Mutating an antibody Fv against a semialdehyde dehydrogenase NAD-binding domain

The surface covered by the Fv was built around one helix, with neighbouring loops and the edge of a strand completing it. It belonged to a semialdehyde dehydrogenase NAD-binding domain-containing protein from Bacillota, of which the sequence here may be a single domain. All structures and effects on binding came from computation, with an interface score standing in for experiment.

Target: MSKTLNIAVVGATGRVGSTFIEVLQERKFPINNIYFFASAKSAGKKIEFAGKEYEVEELTENSFDRDLDLALFFSRRFHK

Starting Fv: VH: EVQLQESGAELMKPGASVKISCKATGYTSAVNIFEWIKQRPGHSLEWIGEIDLDEGDTYYNEKVKGKVTFTADASSNTAYMQLSSLTSEDSAVYYCARFGIVSYYWGQGTTLTVSS VL: DIELTQSPATLSVTPGDSVSLSCRASQSIIEFMHWYQQKSHESPRLLIKYDSIRESGIPSRFSGSGSGTDFTLSINSVETEDFGVYFCQQDSFDQLTFGGGTKLDIK

A model of the two together, with the target as the first chain:
Amino acid sequence: MSKTLNIAVVGATGRVGSTFIEVLQERKFPINNIYFFASAKSAGKKIEFAGKEYEVEELTENSFDRDLDLALFFSRRFHK
Amino acid sequence: EVQLQESGAELMKPGASVKISCKATGYTSAVNIFEWIKQRPGHSLEWIGEIDLDEGDTYYNEKVKGKVTFTADASSNTAYMQLSSLTSEDSAVYYCARFGIVSYYWGQGTTLTVSS
Amino acid sequence: DIELTQSPATLSVTPGDSVSLSCRASQSIIEFMHWYQQKSHESPRLLIKYDSIRESGIPSRFSGSGSGTDFTLSINSVETEDFGVYFCQQDSFDQLTFGGGTKLDIK
Repeated sequence: MSKTLNIAVVGATGRVGSTFIEVLQERKFPINNIYFFASAKSAGKKIEFAGKEYEVEELTENSFDRDLDLALFFSRRFHK
Repeated sequence: EVQLQESGAELMKPGASVKISCKATGYTSAVNIFEWIKQRPGHSLEWIGEIDLDEGDTYYNEKVKGKVTFTADASSNTAYMQLSSLTSEDSAVYYCARFGIVSYYWGQGTTLTVSS
Repeated sequence: DIELTQSPATLSVTPGDSVSLSCRASQSIIEFMHWYQQKSHESPRLLIKYDSIRESGIPSRFSGSGSGTDFTLSINSVETEDFGVYFCQQDSFDQLTFGGGTKLDIK
């Protein structure tokens, strides 16, 4: 039985974050649940991942109050 | 299924300004970033920069600072690139593109000719 | 800035030959190398993404490999439709960079 992970991707609608989302999908990373977070401006948008549609959530202080194994942080502001 | 349609070819005089448009039609993703790429005849592709239509953020190649301005109309899913103070070095094909999790789409290119 | 150096600049072959096109990065990169084909008067066409993943619809004779600073596009048994210019492209946090191109020409 392969282990699958609960993963959060922050900055999911940015260029870097979306690149890693594509890599996770193309490399068939073992994911149980995946959550996508972004700014208020991008919240509510939809991302298709592995044939399933996900709603992008606004990042808040409570976003990680869920069963997560890994959080990946990607922000365009990071390299500024 | 997604198409990127750029505005038509332009013939311009030195010192003028020009605005090139790129409209995306068809399915769009949560990643709404338009890339701009320049290609002079017989030369490689040169990244100009990008604009995120949803966030409004713009990022420019340092080499084009002061030459290029990106704007957008998010309601029509259209990106614009304005080139100012045109010289013969600006004569090129200009592509818009969308990269990322959905697919890799390129516009057909806009040919800009700057001649006296 | 990351610079991408492609070699050779021109590669002349006969249909049926197998070839390798080189792209060297000035700094080590993490699996964000892409390869494009551009035919005369056309927009670039994505062949390989993320070093080695073939884009949908791309023939299996195209393959990508490499890591760190040295990356290779391989074409097994070149066909007449494969002639054109090939570009590598890297994707980093704050910029995209293209190589100078390799022209694949008929011998």

Numbering is sequential along each chain. Binder residues carry a VH or VL label, and unlabelled residues are the target's. The helix presented R15 at one end, hydrophobic side chains such as I21 and V23 along its length, and E22, E26 and R27 toward the other end. Nearby lay the basic residues K41, K45 and R76. Each mutant was made from the baseline, the best design up to that point, and compared with it.

1. VL S92->Q was predicted to impair binding severely. This CDR-L3 serine had hydrogen bonded to R15 through the backbone, and with glutamine the complex could not be modelled reliably. A backbone bond needs no particular side chain, so the longer glutamine may have crowded the site, although there was no trustworthy structure to confirm it. The starting design remained the baseline.

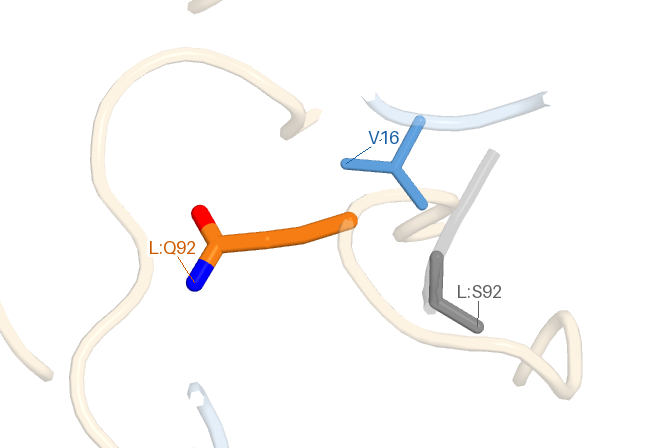
VL S92->Q near target V16, with the old side chain in gray, the new one in orange and target residues in blue. Dashes in these pictures mark polar contacts in a single prediction; the discussion ignores those that don't recur across predictions.

2. With VL I53->T, predicted affinity rose. The CDR-L2 isoleucine had rested against E26 and R27, whereas threonine only grazed E26, and the salt bridge from VL K49 to E22 disappeared. These losses did not explain the gain. Possibly a small polar residue suited this charged end of the helix better than a hydrophobic one. The mutant became the baseline.

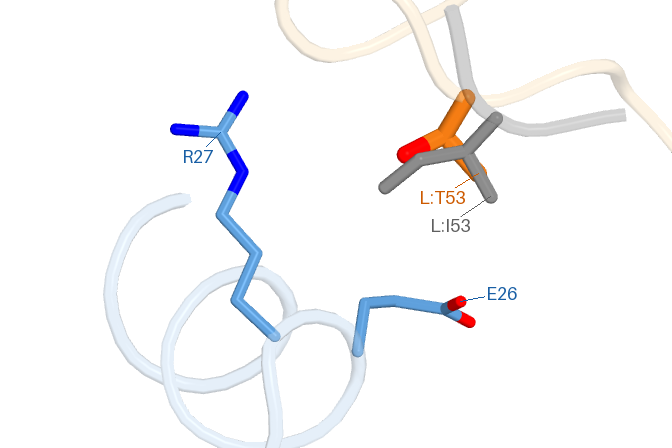
VL I53->T with target E26 and R27.

3. VL Q95->P was expected to reduce affinity sharply and was dropped. The glutamine, in CDR-L3, had made only marginal contact with R15, yet the proline mutant gave no dependable binding mode. Proline restricts the backbone and removes its amide hydrogen, so it may have distorted a loop whose other residues met R15 and V16.

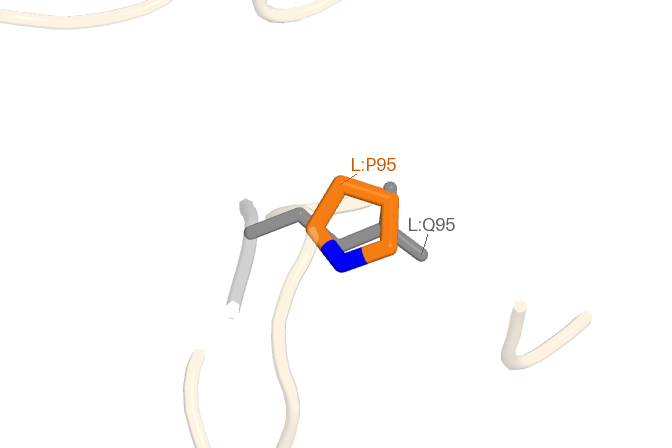
VL Q95->P, with the mutant superimposed on the earlier design's pose.

4. VH V102->N + VH Y104->R was superior by the score and was carried forward. In the baseline, these CDR-H3 residues had only brushed the helix, valine at E22 and tyrosine at T19. Now VH N102 made a backbone hydrogen bond with E22, and VH R104 formed a salt bridge to it. Arginine was a natural partner for a carboxylate that had lost its pairing with VL K49, but the mutations arrived together and neither could be credited alone.

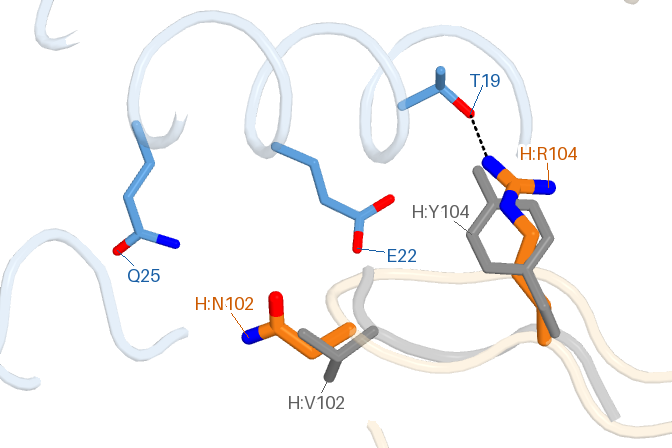
VH V102->N + VH Y104->R with target T19, E22 and Q25.

5. VL L96->I left predicted affinity essentially unchanged and was not retained. Both isomers lay against R15 from CDR-L3, so the branching of the side chain seemed to matter little. The salt bridge between VL D91 and R15 was lost without an evident penalty, suggesting that this particular pairing was dispensable.

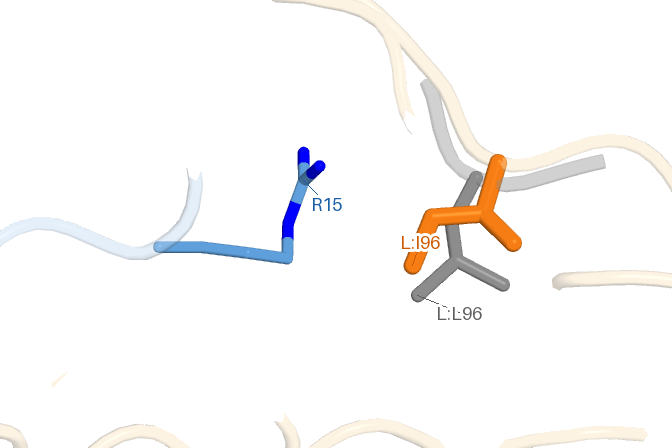
VL L96->I with target R15.

6. VH N102->D was level with the baseline by the score. Aspartate preserved the backbone hydrogen bond with E22, as might be expected of a nearly identical shape and a main-chain interaction. A negative charge close to a glutamate might have been costly, but no net cost appeared. The asparagine stayed.

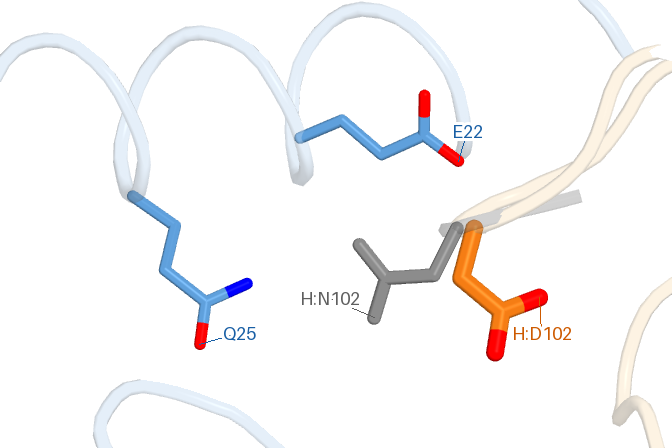
VH N102->D with target E22 and Q25.

7. Predicted affinity fell steeply with VH V31->H + VL F32->Q, and the pair was discarded. In CDR-H1, histidine lay against S18 where valine had met T13. In CDR-L1, phenylalanine had covered T19, F20 and V23, while glutamine just reached T19. VH I101 also lost I47, and VL F93 lost both F74 and its backbone hydrogen bond with R76. Replacing an aromatic ring with a polar amide over a hydrophobic part of the helix was a plausible cause, though the histidine may have contributed.

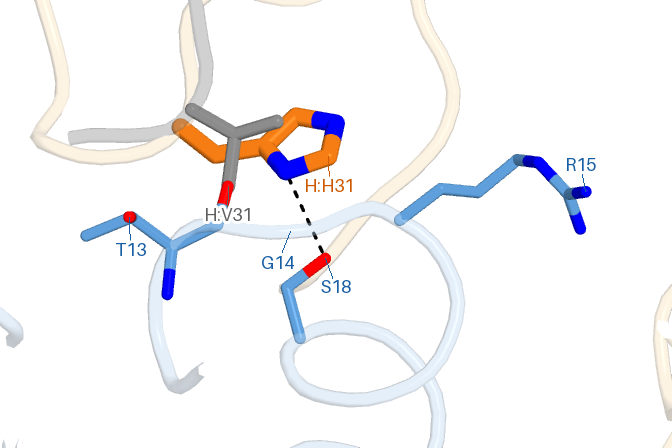
VH V31->H with target T13, G14, R15 and S18.

8. VH Y59->H + VL S92->G was predicted neither to improve nor to impair binding, so the baseline stood. In CDR-H2, histidine took over the tyrosine's contact with R76, one flat ring replacing another. Glycine kept the backbone hydrogen bond to R15, while the VL D91 salt bridge to R15 again vanished at no apparent cost. Set beside the glutamine mutant, this suggested that VL position 92 needed to be small but did not need a hydroxyl.

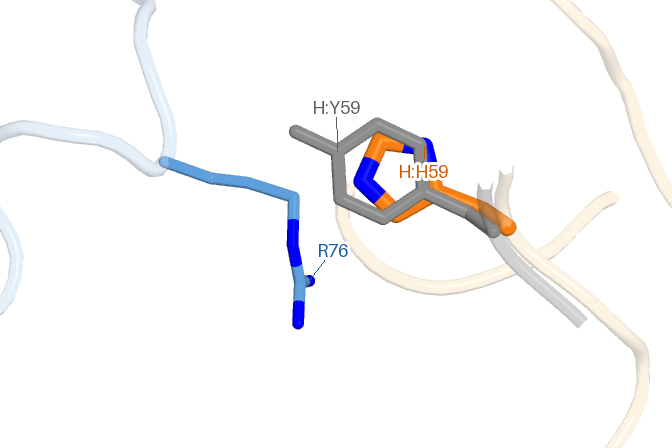
VH Y59->H with target R76.

9. VH E50->Y + VH D54->K was far inferior by the score and was rejected. Both CDR-H2 acids had faced basic residues: the glutamate formed salt bridges with R15 and R76, and the aspartate lay against K45 and paired with its charge. The mutant could not be placed on the target with any confidence. Exchanging one acid for a bulky ring and reversing the charge of the other probably spoiled the electrostatic match, but their shares could not be separated.

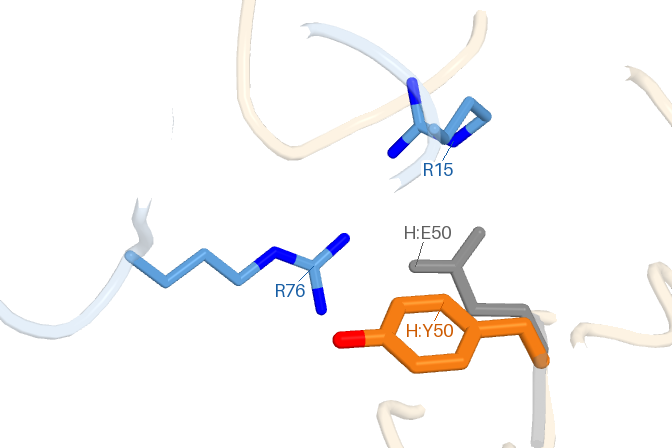
VH E50->Y superimposed on the earlier design's pose, with target R15 and R76.

10. VL F93->V was expected to have little effect on affinity and was not adopted. The CDR-L3 phenylalanine had contacted V16, F74 and H79. Valine held on to V16 and F74, met R76 in place of H79, and kept the backbone hydrogen bond with R76. In this pose a smaller hydrophobic side chain was apparently enough for the patch.

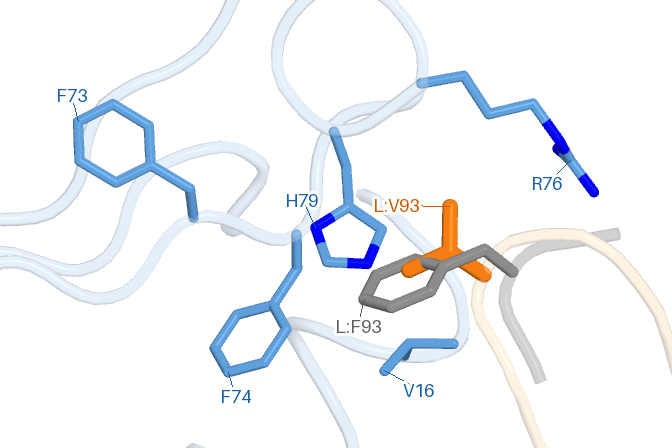
VL F93->V with target V16, F73, F74, R76 and H79.

11. Predicted affinity held steady with VH Y59->E, leaving the baseline as it was. Tyrosine had leaned on R76, but glutamate found no lasting partner, and the backbone hydrogen bond from VL F93 to R76 was lost. Placing an acid near an arginine thus did not guarantee a salt bridge. Together with the histidine mutant, this implied that the tyrosine contributed little.

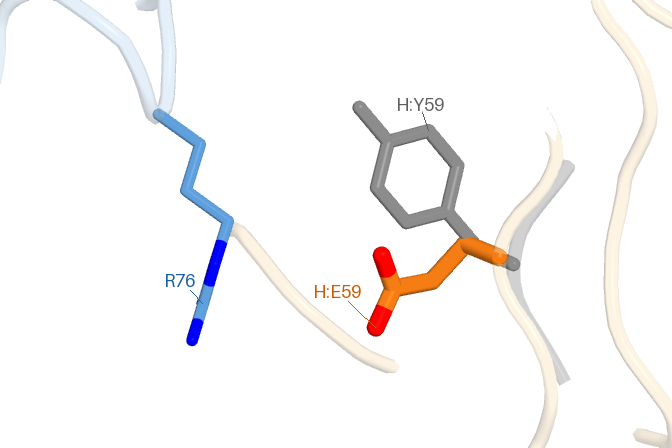
VH Y59->E with target R76.

12. VH F99->L was predicted to improve binding and became the new baseline. The phenylalanine in CDR-H3 had made no persistent contact with the target, and leucine only skimmed R15, but the Fv settled into a different pose. VH Y27 gained a hydrogen bond to E53, VH A30 formed a main-chain hydrogen bond with K46, and VH V31 moved from T13 to S18. In exchange, VH E50 gave up its salt bridge with R76, and VH E55 its backbone hydrogen bond with K41. The benefit was probably indirect, with the smaller side chain letting CDR-H1 seat against the target's strand.

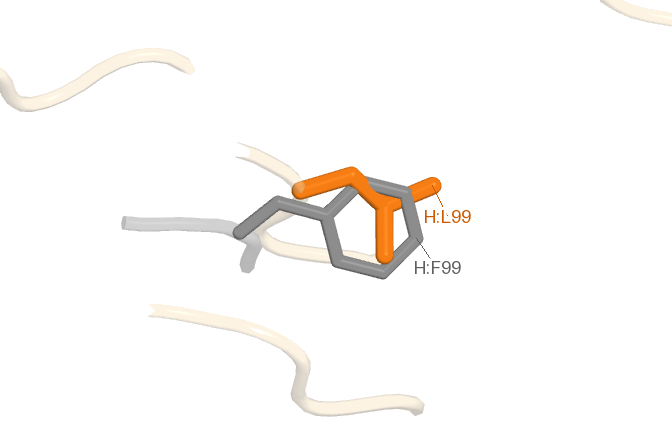
VH F99->L, with the previous binder superimposed on the new pose.

13. VL I29->V scored on a par with the baseline and was set aside. Neither residue made sustained contact with the target from this CDR-L1 position, so removing a methyl group presumably left the binding surface much as it was.

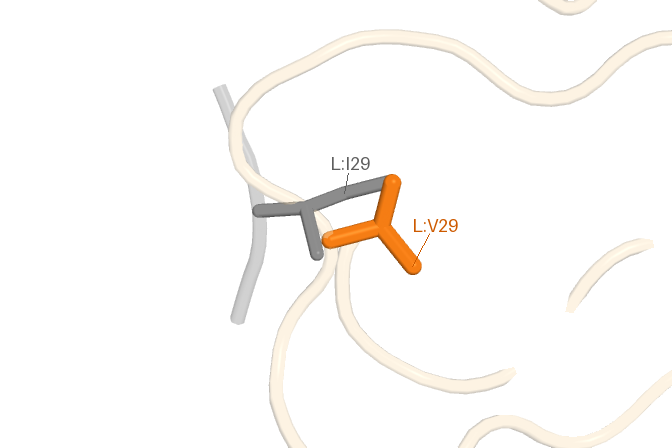
VL I29->V in close-up.

14. VL L96->I, now on the baseline containing VH L99, produced no appreciable change in predicted affinity. Leucine and isoleucine alike made only glancing contact with R15. The two therefore appeared interchangeable in either pose, and leucine was kept.

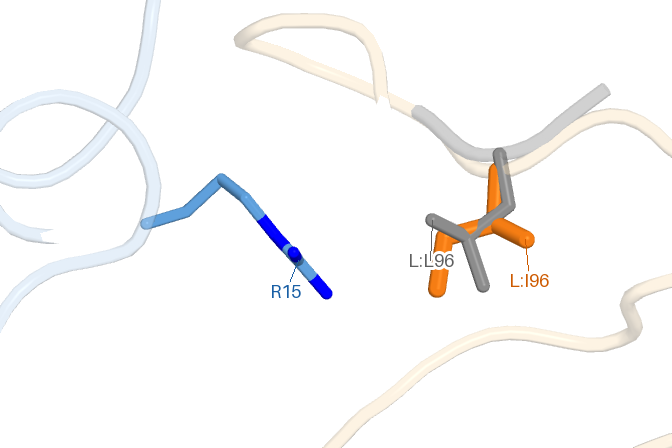
VL L96->I with target R15.

15. VH I33->V + VL D51->A was expected to reduce affinity greatly and was not kept. The CDR-H1 isoleucine had sat against G14 and R15, whereas valine made only light contact with T13 and R15. In CDR-L2, alanine lost the aspartate's faint contact with R27. The pose shifted, breaking the hydrogen bonds from VH Y27 to E53 and from VH A30 to K46, and taking VH V31 off I47. VH V31 returned to T13, VH E50 regained R76, and VH A30 found a backbone hydrogen bond with K45, but these evidently did not compensate.

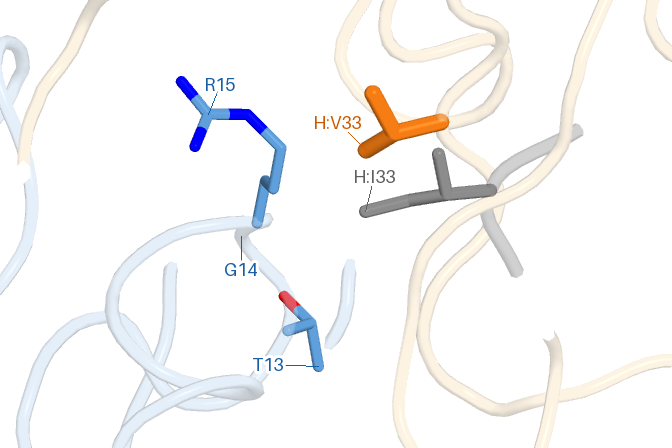
VH I33->V with target T13, G14 and R15.

16. VH I33->V + VL L96->I was inferior by the score, and the baseline was unchanged. Valine again made only light contacts, here with T13, G14 and R15, while VL I96 pressed more closely on R15. The same contacts with E53, K46 and I47 were lost as in the previous mutant, and the same replacements appeared. Because VL L96->I alone had been neutral, the valine was the likely cause. Glycine leaves room that a partner's side chain can fill, and isoleucine's extra reach toward G14 may have held CDR-H1 in position.

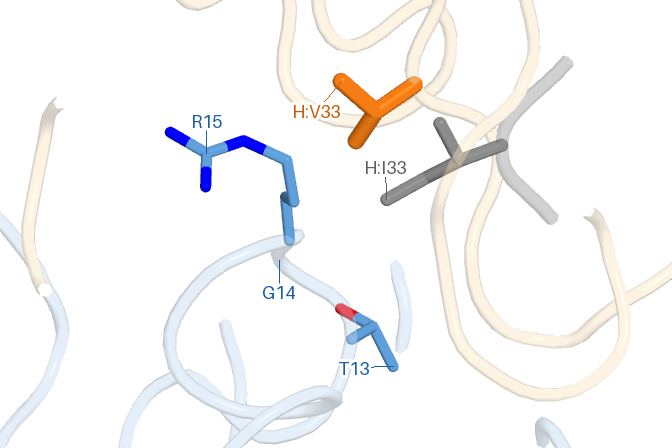
VH I33->V with target T13, G14 and R15.

17. With VH S103->G + VL F93->G, predicted affinity fell, and neither mutation was carried forward. VH position 103, in CDR-H3, had no stable target contact with either residue. VL F93 had by now come to lie on V16, T19 and F20, and glycine surrendered these for a slight touch on R15. VL L96 drew closer to R15, but VH Y27 lost E53, VH V31 lost I47, and VH N102 lost a hydrogen bond to Q25. Valine had been tolerated at VL position 93 in the earlier pose, so removing the hydrophobic side chain altogether was a likely culprit, although extra flexibility in CDR-H3 could not be excluded.

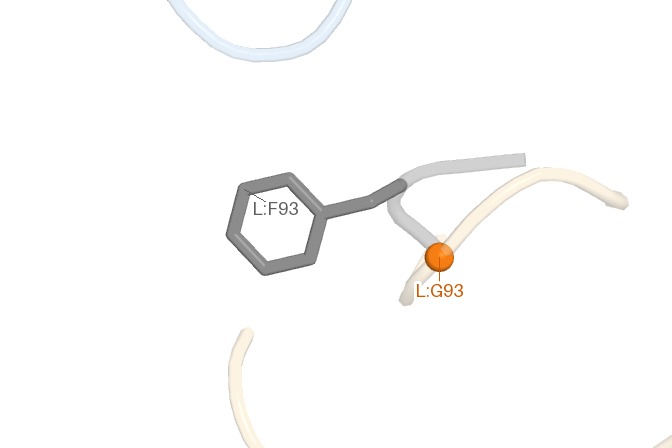
VL F93->G, with the previous binder superimposed on the new pose.

18. VH I33->S + VL Y50->K was predicted to impair binding markedly and was rejected. Serine lost G14 and scarcely reached R15. The CDR-L2 tyrosine had hydrogen bonded to E22 and lain across E22 and E26; lysine stayed against E22 and made a salt bridge, but left E26. The pose moved, with VH D54 meeting K41 and S42 and VH Y59 meeting R76, while CDR-H1 lost its contacts with E53, K46 and S18. This fitted the earlier results for shortening VH I33, though the lysine's own effect was unresolved. The new salt bridge was not enough to rescue the pair.

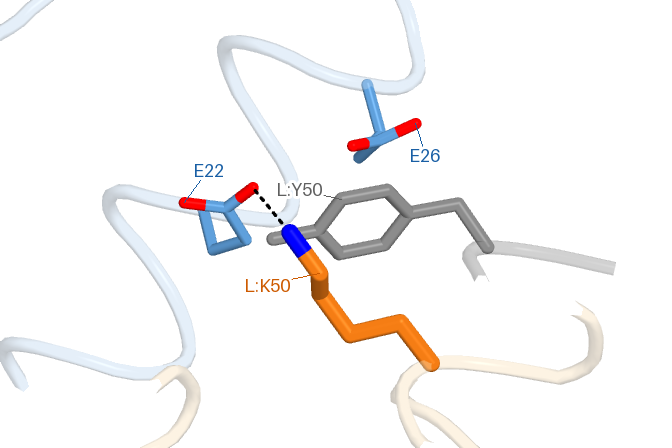
VL Y50->K with target E22 and E26.

The best design was the baseline established by mutant 12, carrying VH F99->L + VH V102->N + VH Y104->R + VL I53->T. It was far superior to the starting Fv by the score, and its interface was modelled with moderate confidence.

Final Fv: VH: EVQLQESGAELMKPGASVKISCKATGYTSAVNIFEWIKQRPGHSLEWIGEIDLDEGDTYYNEKVKGKVTFTADASSNTAYMQLSSLTSEDSAVYYCARLGINSRYWGQGTTLTVSS VL: DIELTQSPATLSVTPGDSVSLSCRASQSIIEFMHWYQQKSHESPRLLIKYDSTRESGIPSRFSGSGSGTDFTLSINSVETEDFGVYFCQQDSFDQLTFGGGTKLDIK

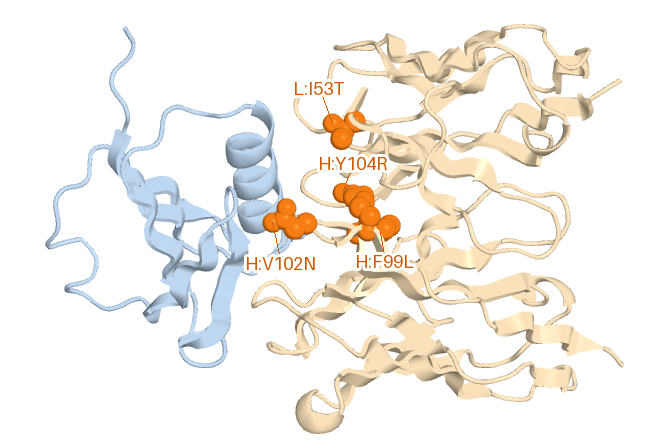
The whole final complex, with the target in pale blue, the binder in pale orange and side chains that differ from the start as orange spheres.

The predictions favored a binder that met the target's basic residues with acids. In the final model, VH E35 and VH E50 paired with R15, VH E50 also with R77, VH D52 and VH D57 with R76, and VH D54 with K45. The acidic part of the helix suited a positive charge and hydrogen-bond donors, with VH R104 and VL Y50 on E22 and VH N102 on Q25. At its far end, small polar threonine was preferred to isoleucine at VL position 53.

Hydrophobic side chains were favored along the rest of the helix: full-length isoleucine at VH position 33 against G14 and R15, VH I101 against I21, VL F32 over V23, and a nonpolar residue at VL position 93 on V16, T19 and F20. Leucine at VH position 99 was preferred to phenylalanine, apparently because it let CDR-H1 hydrogen bond to K46 and E53. The predictions argued against glutamine at VL position 92, proline at VL position 95 and shortening VH I33. On the less direct evidence of paired mutations, they also argued against replacing the CDR-H2 acids or stripping the hydrophobic side chains from VL positions 32 and 93.